Target, a DUF4176 domain-containing protein from Lactobacillales: MSKILPIGSIVYLNKGNQKLMILNRGVTIHQNKQDVLFDYSAAIYPMGLNPDQLFYFNHEDVDRIVFKGYSDEEEDRFVELYLQWLEENKEKVVKGRTK

Starting nanobody (VHH) binder, numbered sequentially along its chain: QVQLVESGGGLVQAGDSLRLSCAASGRTFSLAAMAWFRQAPGKEREFVAAINGILGSTYYADSVRGRFTISKDNAKNTVNLRMNSLKSEDTAIYYCAASPFNLVGSAELLESSSYWGQGTQVTVSS

A model of the two together, with the target as the first chain:
């Protein structure tokens, strides 16, 4: 299984041709009358954060990693917590789908 | 680890206002989401309010919307809950919660990922 990407990673999605910069891991939004989880939220690179133009996707939606963000022991701990929490709560978590 | 300490609880009359504070210390990844939950006697713990630590967006339970306000003071690393127009049904132990994940869109997921404070009692008499 692929490791969750650090914030600051720059990617292309399977269905897109824009570079996206990852801003968050583990984000819930309301989609189709239910609360869903995405692995990532991202902004358009290089324009940056616009709250009205955030992109939400899962690791399986990533087509190409252009740049892998900074990672240290704090990032390793964050990813460990996230993956552990996902496994412990997989019955409650409804993963979102990209449009 | 993240440590959360609530303060500001007490006994008040219906219609009064009260302000709860929660001081967070420890690792900074707890800043992604902060929230308040409450538990009334004989009931399950329920969501009250949450704030996104990055974007500042807020979410409220229907029972408190319009009466309670969650806010964050980044300089003091605290989250606050201003409670106006208190009712007897607001009587509960109020818990501060913080999550490393931005799960403010789902109270259940937020609850399952959070670190917790010890709680502060709020009692609203008629």
């Amino acid at each position: 299984m692929s490791k969750i990407l650090p914030i600051g990673s720059i990617v292309y999605l399977n269905k897109g041709n824009q570079k996206l910069m990852i801003l968050n891991r583990g984000v819930t939004i309301h989609q189709n009358k239910q609360d869903v989880l995405f692995d990532y939220s991202a902004a358009i690179y290089p324009m940056g954060l616009n709250p009205d133009q955030l992109f939400y996707f899962n690791h399986e939606d990533v087509d190409r990693i252009v740049f892998k963000g900074y990672s240290d022991e704090e990032e390793d701990r964050f990813v460990e917590l996230y993956l552990q929490w996902l496994e412990e709560n997989k019955e409650k978590v409804v993963k979102g789908r990209t449009k | 680890q993240v440590q959360l300490v609530e303060s500001g609880g007490g006994l008040v009359q219906a219609g009064d206002s009260l302000r709860l504070s929660c001081a967070a210390s420890g690792r900074t990844f707890s800043l992604a989401a902060m929230a308040w939950f409450r538990q009334a006697p004989g009931k399950e713990r329920e969501f009250v309010a949450a704030i996104n630590g990055i974007l500042g967006s807020t979410y409220y339970a229907d029972s408190v919307r319009g009466r309670f306000t969650i806010s964050k003071d980044n300089a003091k690393n605290t989250v606050n809950l201003r409670m106006n127009s208190l009712k007897s049904e607001d009587t509960a132990i109020y818990y501060c919660a913080a999550s490393p994940f931005n799960l403010v869109g789902s109270a259940e997921l937020l609850e399952s990922s959070s670190y917790w404070g010890q709680g502060t009692q709020v009692t609203v008499s008629s």

All structures and binding outcomes described here were computed predictions rather than measurements.

## Design 1: positions 102 and 104

The first mutations were Asn102 to Asp and Val104 to Ala, both in the binder's CDR3 loop. Asn102 had paired its backbone with target strand residues Gly26 and Thr28, while Val104 only grazed Thr28. Once both were made, the binder was predicted to grip the target more tightly than the starting design, and they were kept.

Asp102 preserved the pairing, added a backbone hydrogen bond to target Thr28 and packed against Val27; Ala104 remained peripheral. Binder Phe29 and Pro100 gained contact with target Phe78, although binder Leu103, Gly105 and Glu108 lost contacts. The loop may have settled better along the strand, but neither mutation could be credited alone.

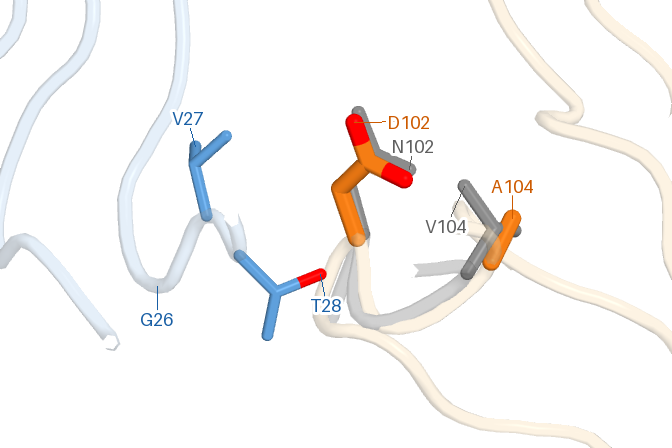
Asn102 to Asp and Val104 to Ala beside target Gly26, Val27 and Thr28, with old side chains gray, new ones orange and target residues blue. These views use one predicted model apiece and draw its polar contacts as dashes; the discussion ignores those that don't recur across predictions.

## Design 2: position 105

In CDR3, Gly105 was changed to Thr. The glycine had only brushed target Thr28 and Asp35. Applied to this binder, the mutation was predicted to benefit binding, and it was carried forward.

Thr105 hydrogen-bonded to target Thr28 and Asp35 and packed against Thr28 and Ile29, while binder Ser106 gave up its hydrogen bond to Asp35. Threonine offers both a hydroxyl and a methyl group, which probably suited this partly polar patch.

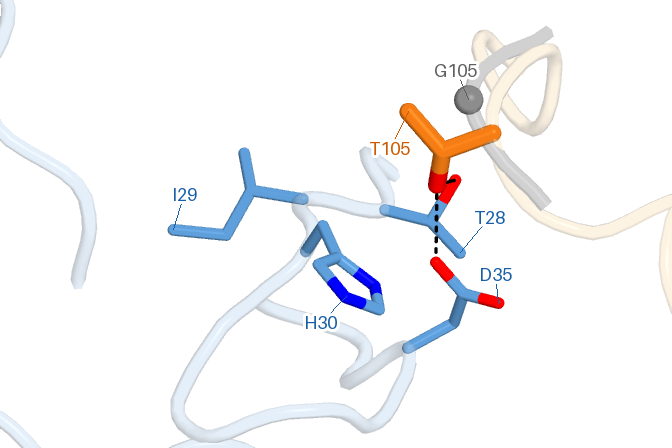
Gly105 to Thr with target Thr28, Ile29, His30 and Asp35.

## Design 3: positions 52 and 54

CDR2 received Asn52 to Thr and Ile54 to Leu. Asn52 had no lasting target contact, and Ile54 rested on target Asn24. With these in place, the modelled binder roughly matched the best design so far, which stayed unchanged.

Thr52 also made no lasting contact, and binder Leu54 rested on target Leu49 instead. One packing contact had apparently been traded for another of similar worth.

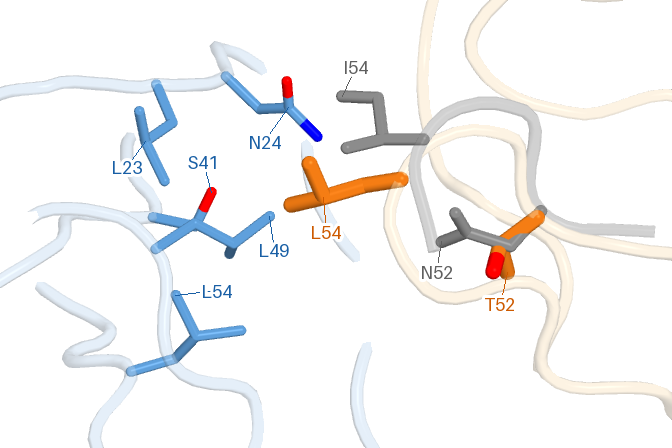
Ile54 to Leu and Asn52 to Thr near target Leu23, Asn24 and Leu49.

## Design 4: positions 101, 103 and 113

This design combined Phe101 to Gln, Leu103 to Ser and Ser113 to Ile in CDR3. Phe101 had packed against target Gly26 and the helical residues Phe78, Leu81, Tyr82 and Trp85. Leu103 touched target Thr28 and Trp85, and Ser113 also lay against Trp85. The predicted effect was to weaken binding greatly, and the mutations were dropped.

No reliable bound arrangement emerged. Putting polar side chains in place of two hydrophobic ones probably deprived the target's aromatic patch of its partners, though Ile113 may have contributed.

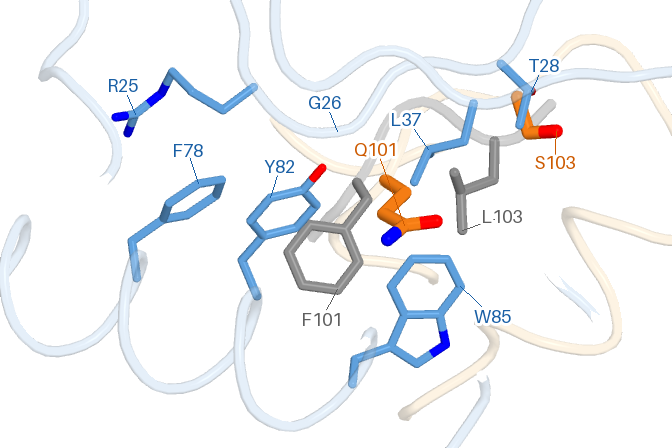
Phe101 to Gln and Leu103 to Ser, laid onto the earlier pose, with target Gly26, Thr28, Phe78, Tyr82 and Trp85.

## Design 5: positions 104 and 106

Next came Ala104 to Gly and Ser106 to Asp. Ala104 had skimmed target Thr28, and Ser106 lay against target Asp35. Introduced into the best design so far, the pair produced a large predicted loss in binding and was discarded.

Both new residues kept those contacts, but binder Thr105 lost its hydrogen bond to target Thr28, and binder Leu103 and Leu109 lost packing. Charge repulsion from target Asp35, or a loop loosened by glycine, could have been responsible.

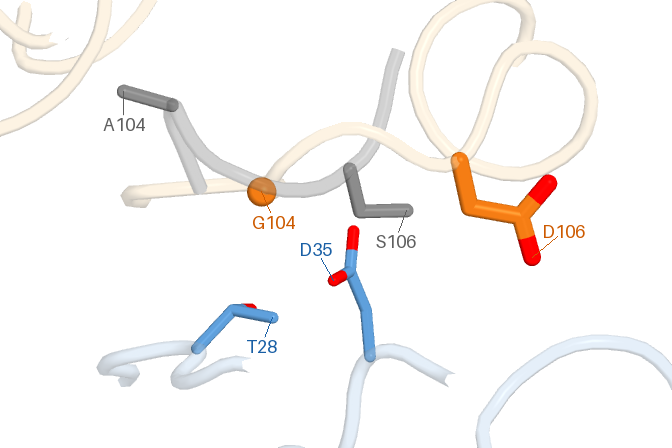
Ser106 to Asp and Ala104 to Gly with target Thr28 and Asp35.

## Design 6: positions 101, 106 and 112

The mutations were Phe101 to Tyr, Ser106 to Arg and Ser112 to Asp. Phe101 had occupied the target's aromatic patch, Ser106 touched target Asp35, and Ser112 hydrogen-bonded to target Trp85 and Asn89. In comparison to the best design so far, this binder showed a steep loss of predicted affinity and was set aside.

It could not be placed with confidence. A hydroxyl added within the hydrophobic patch, or charged groups replacing small serines, may have been hard to accommodate.

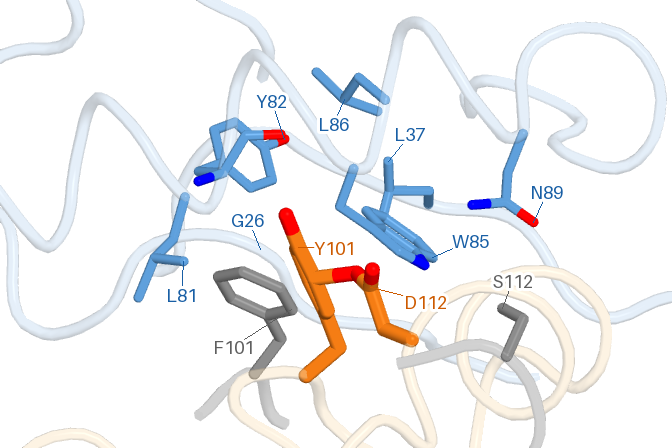
Phe101 to Tyr and Ser112 to Asp, laid onto the earlier pose, with target Leu81, Tyr82, Trp85 and Asn89.

## Design 7: position 102

Asp102 was returned to Asn. The aspartate had paired its backbone with target Gly26 and Thr28 and packed on Val27. Once this was done, the binder was expected to hold the target far more loosely than the best design so far, so Asp102 stayed.

The complex had no dependable geometry. Asparagine had made the same backbone pairing in the starting design, so the preference for aspartate seemed to depend on the altered loop around it. The contacts did not explain why.

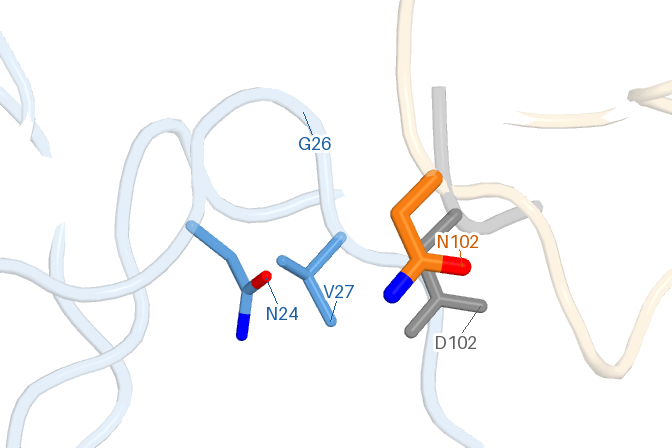
Asp102 to Asn with target Asn24, Gly26 and Val27.

## Design 8: position 106

Ser106, which lay against target Asp35, was changed to Gln. Applied to this binder, the mutation was predicted to be detrimental to binding and was not kept.

Gln106 still touched target Asp35, and binder Glu108 gained a salt bridge to target Lys92, but binder Thr105 lost its hydrogen bond to Asp35. As with Asp106 earlier, a larger side chain here may have disturbed the neighbouring threonine.

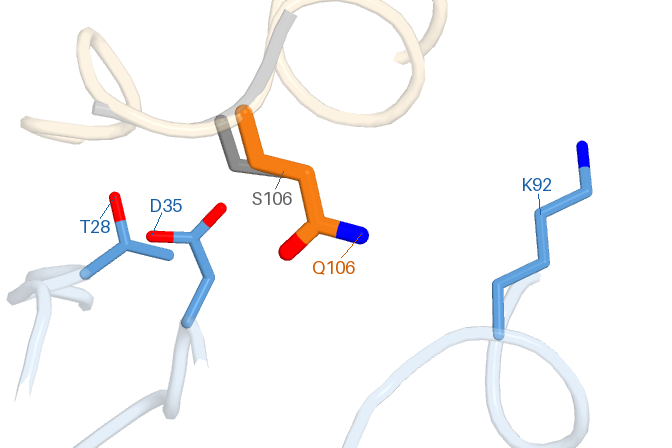
Ser106 to Gln with target Thr28, Asp35 and Lys92.

## Design 9: position 103

The sole mutation was Leu103 to Trp. The leucine had packed between the target's strand at Thr28 and its helix at Trp85. With tryptophan in place, the modelled binder fell far short of the best design so far, and leucine was retained.

No trustworthy complex was obtained. The broad, rigid indole ring probably fitted poorly in a space that leucine filled well.

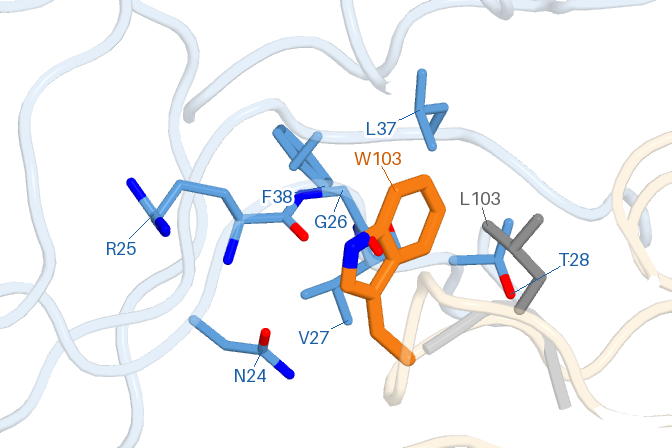
Leu103 to Trp, laid onto the earlier pose, with target Gly26, Val27, Thr28 and Leu37.

## Design 10: positions 27, 52 and 53

This design joined Arg27 to Pro in CDR1 with Asn52 to Thr and Gly53 to Trp in CDR2. None of the old residues had touched the target consistently. The predicted effect was to strengthen binding, and all three were carried forward.

Pro27 just reached target Glu74, while Thr52 and Trp53 made no lasting contact. The gains appeared nearby: binder Phe29 packed on target Glu74, and binder Ile54 on target Leu23 and Leu49. The mutations may have reshaped the loops to present these hydrophobic residues better, though their separate contributions were unresolved.

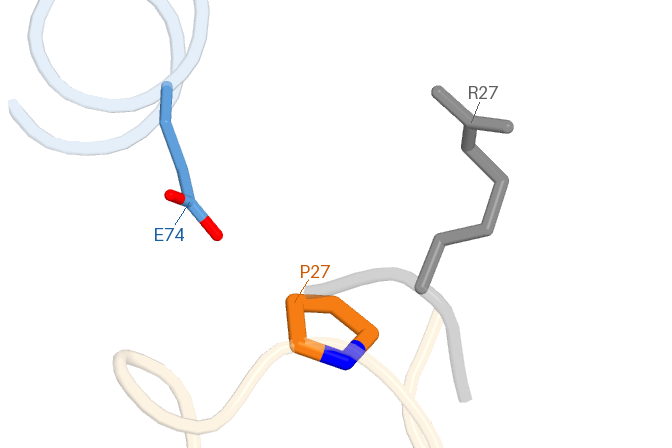
Arg27 to Pro beside target Glu74, with the old binder laid onto the new pose.

## Design 11: positions 102, 108 and 112

CDR3 received Asp102 to Ser, Glu108 to Gly and Ser112 to Val. Asp102 had paired with the target strand, Glu108 formed a salt bridge with target Lys92, and Ser112 hydrogen-bonded to target Trp85 and Asn89. Introduced into the best design so far, these produced a severe loss in computed binding and were dropped.

The binder's placement became uncertain. Glycine cannot form a salt bridge and valine has no hydroxyl, so lost polar links were a plausible cause, as was the removal of Asp102.

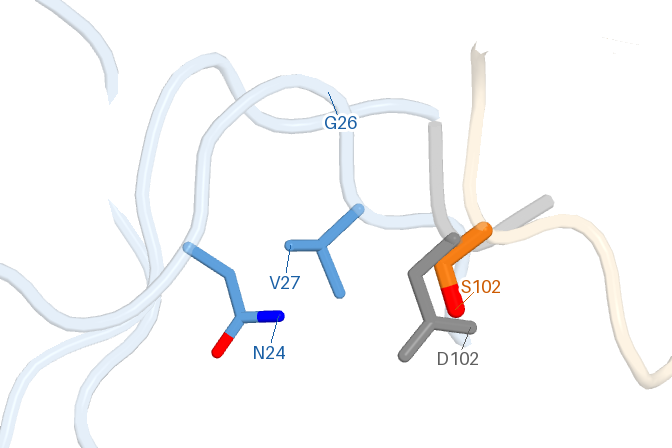
Asp102 to Ser with target Asn24, Gly26 and Val27.

## Design 12: positions 105, 112 and 113

Thr105, Ser112 and Ser113 were each changed to Gly. Thr105 had hydrogen-bonded to target Thr28 and Asp35, and both serines contacted target Trp85. In comparison to the best design so far, this binder showed much lower predicted affinity and was discarded.

It found no convincing position on the target. The glycines probably removed anchors to both strand and helix while making CDR3 more flexible.

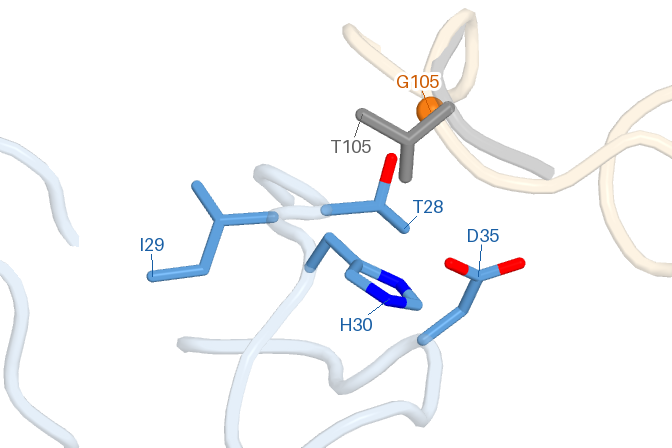
Thr105 to Gly with target Thr28, Ile29, His30 and Asp35.

## Design 13: positions 103, 104 and 112

The mutations were Leu103 to Phe, Ala104 to Leu and Ser112 to Thr. Leu103 had packed on target Thr28 and Trp85, with a backbone hydrogen bond to Thr28. Ala104 grazed Thr28, and Ser112 bonded to target Trp85 and Asn89. Once these were made, the binder was predicted to grip far more loosely than the best design so far, and none was kept.

Phe103 additionally reached target Gly26 and Leu37, and Leu104 made a backbone hydrogen bond to Thr28. Thr112 touched target Lys92 but lost the bond to Asn89. Meanwhile, binder Phe29 left target Phe78 and Leu81, and binder Ile54 left target Leu23. Extra bulk in CDR3 may have bought local contacts at the expense of the other loops.

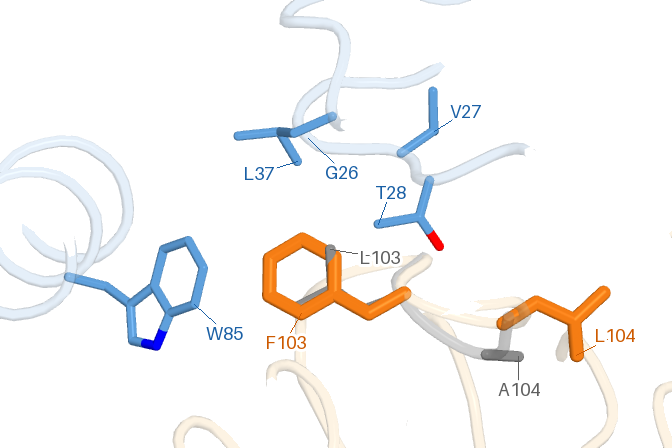
Leu103 to Phe and Ala104 to Leu with target Gly26, Thr28, Leu37 and Trp85.

## Design 14: positions 102 and 105

Asp102 to Asn and Thr105 to Gly restored two starting residues. Asp102 had paired with target Gly26 and Thr28, and Thr105 bonded to target Thr28 and Asp35. Applied to this binder, the pair was predicted to be highly detrimental and was not adopted.

No reliable complex emerged. This agreed with designs 2 and 7, which had separately favored Thr105 and Asp102, and suggested that both helped hold CDR3 along the strand.

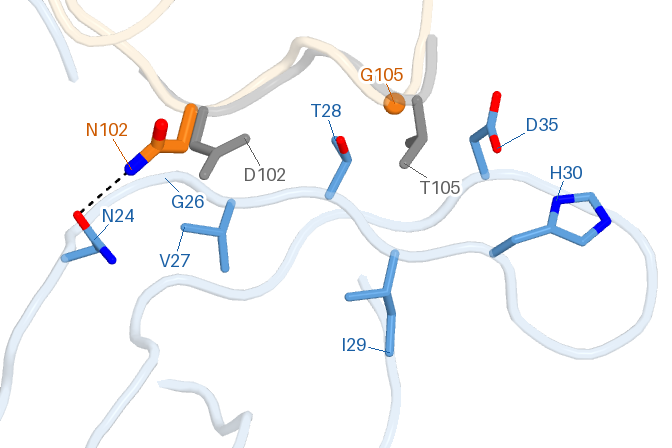
Asp102 to Asn and Thr105 to Gly with target Gly26, Val27, Thr28 and Asp35.

## Design 15: position 113

Ser113, which rested against target Trp85, was changed to Asn. With this in place, the modelled binder badly underperformed the best design so far, so serine stayed.

Asn113 still touched target Trp85, and binder Asp102 gained a backbone hydrogen bond to target Thr28. However, binder Phe29 lost its packing on target Glu74, Phe78 and Leu81. The larger side chain may have tilted the binder enough to pull CDR1 from the helix.

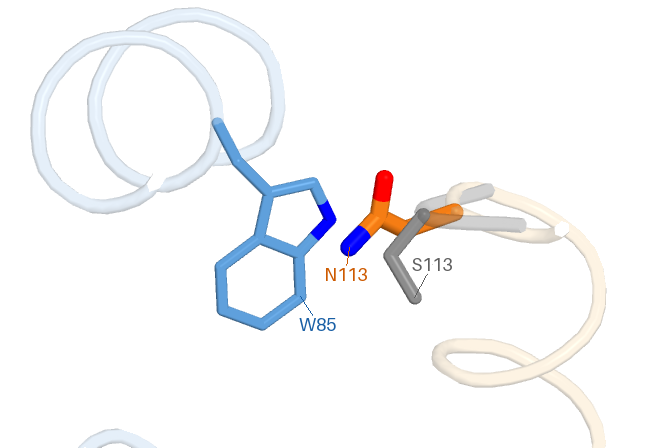
Ser113 to Asn beside target Trp85.

## Design 16: positions 103, 105 and 112

This design combined Leu103 to Phe, Thr105 to Gly and Ser112 to Gly. Leu103 had bridged target Thr28 and Trp85, Thr105 bonded to target Thr28 and Asp35, and Ser112 to target Trp85 and Asn89. The predicted effect was to weaken binding sharply, and the mutations were dropped.

The bound geometry was left unresolved. Losing the hydroxyls while enlarging residue 103 probably undermined the fit, though no single cause stood out.

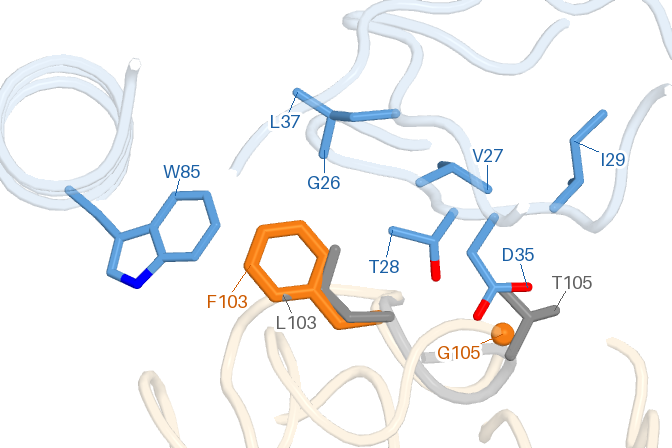
Leu103 to Phe and Thr105 to Gly with target Thr28, Asp35, Leu37 and Trp85.

## Design 17: positions 32, 103 and 113

Ala32 to Ser in CDR1 accompanied Leu103 to Pro and Ser113 to Lys. Ala32 had brushed target Asn24, Leu103 made a backbone hydrogen bond to target Thr28, and both Leu103 and Ser113 packed on target Trp85. Introduced into the best design so far, these produced a large predicted loss in binding and were discarded.

The binder could not be placed reliably. Proline restricts the backbone and lacks an amide hydrogen, so it may have disrupted the strand contacts, while lysine may have crowded target Trp85.

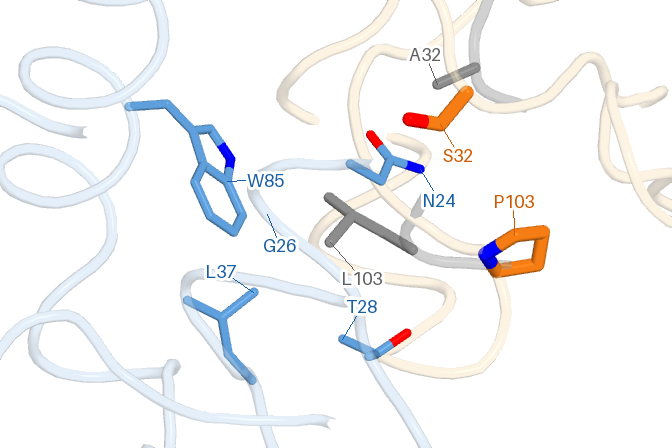
Leu103 to Pro and Ala32 to Ser, laid onto the earlier pose, with target Asn24, Thr28 and Trp85.

## The resulting binder and its target

The best design overall was design 10, predicted to bind far better than the start and with a confidently modelled interface. It carried Arg27 to Pro, Asn52 to Thr, Gly53 to Trp, Asn102 to Asp, Val104 to Ala and Gly105 to Thr.

Final sequence: QVQLVESGGGLVQAGDSLRLSCAASGPTFSLAAMAWFRQAPGKEREFVAAITWILGSTYYADSVRGRFTISKDNAKNTVNLRMNSLKSEDTAIYYCAASPFDLATSAELLESSSYWGQGTQVTVSS

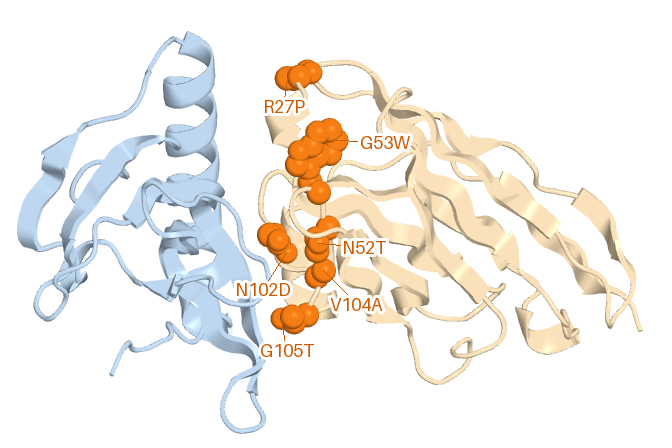
The whole final complex, with the target pale blue, the binder pale orange and side chains that differ from the start as orange spheres.

The predictions favored a CDR3 that spanned the target's strand and helical face. Along the strand, they favored binder Asp102, paired through its backbone with target Gly26 and Thr28, and Thr105, bonded to target Thr28 and Asp35. On the helical face, binder Phe101 covered target Phe78, Leu81, Tyr82 and Trp85, flanked by the hydrophobic Leu103 and Leu109. Small serines suited binder positions 106, 112 and 113, and binder Glu108 complemented target Lys92. Binder Phe29 in CDR1 and Ile54 and Leu55 in CDR2 extended the packing.

The clearest mutations to avoid, each predicted to weaken binding on its own, were Asp102 to Asn, Leu103 to Trp, Ser106 to Gln and Ser113 to Asn. Combined mutations also argued, less directly, against polar replacements for Phe101 and additional glycines in CDR3. Overall, the predictions favored side chains that fitted without displacing Thr105 from the strand or Phe29 from the helix.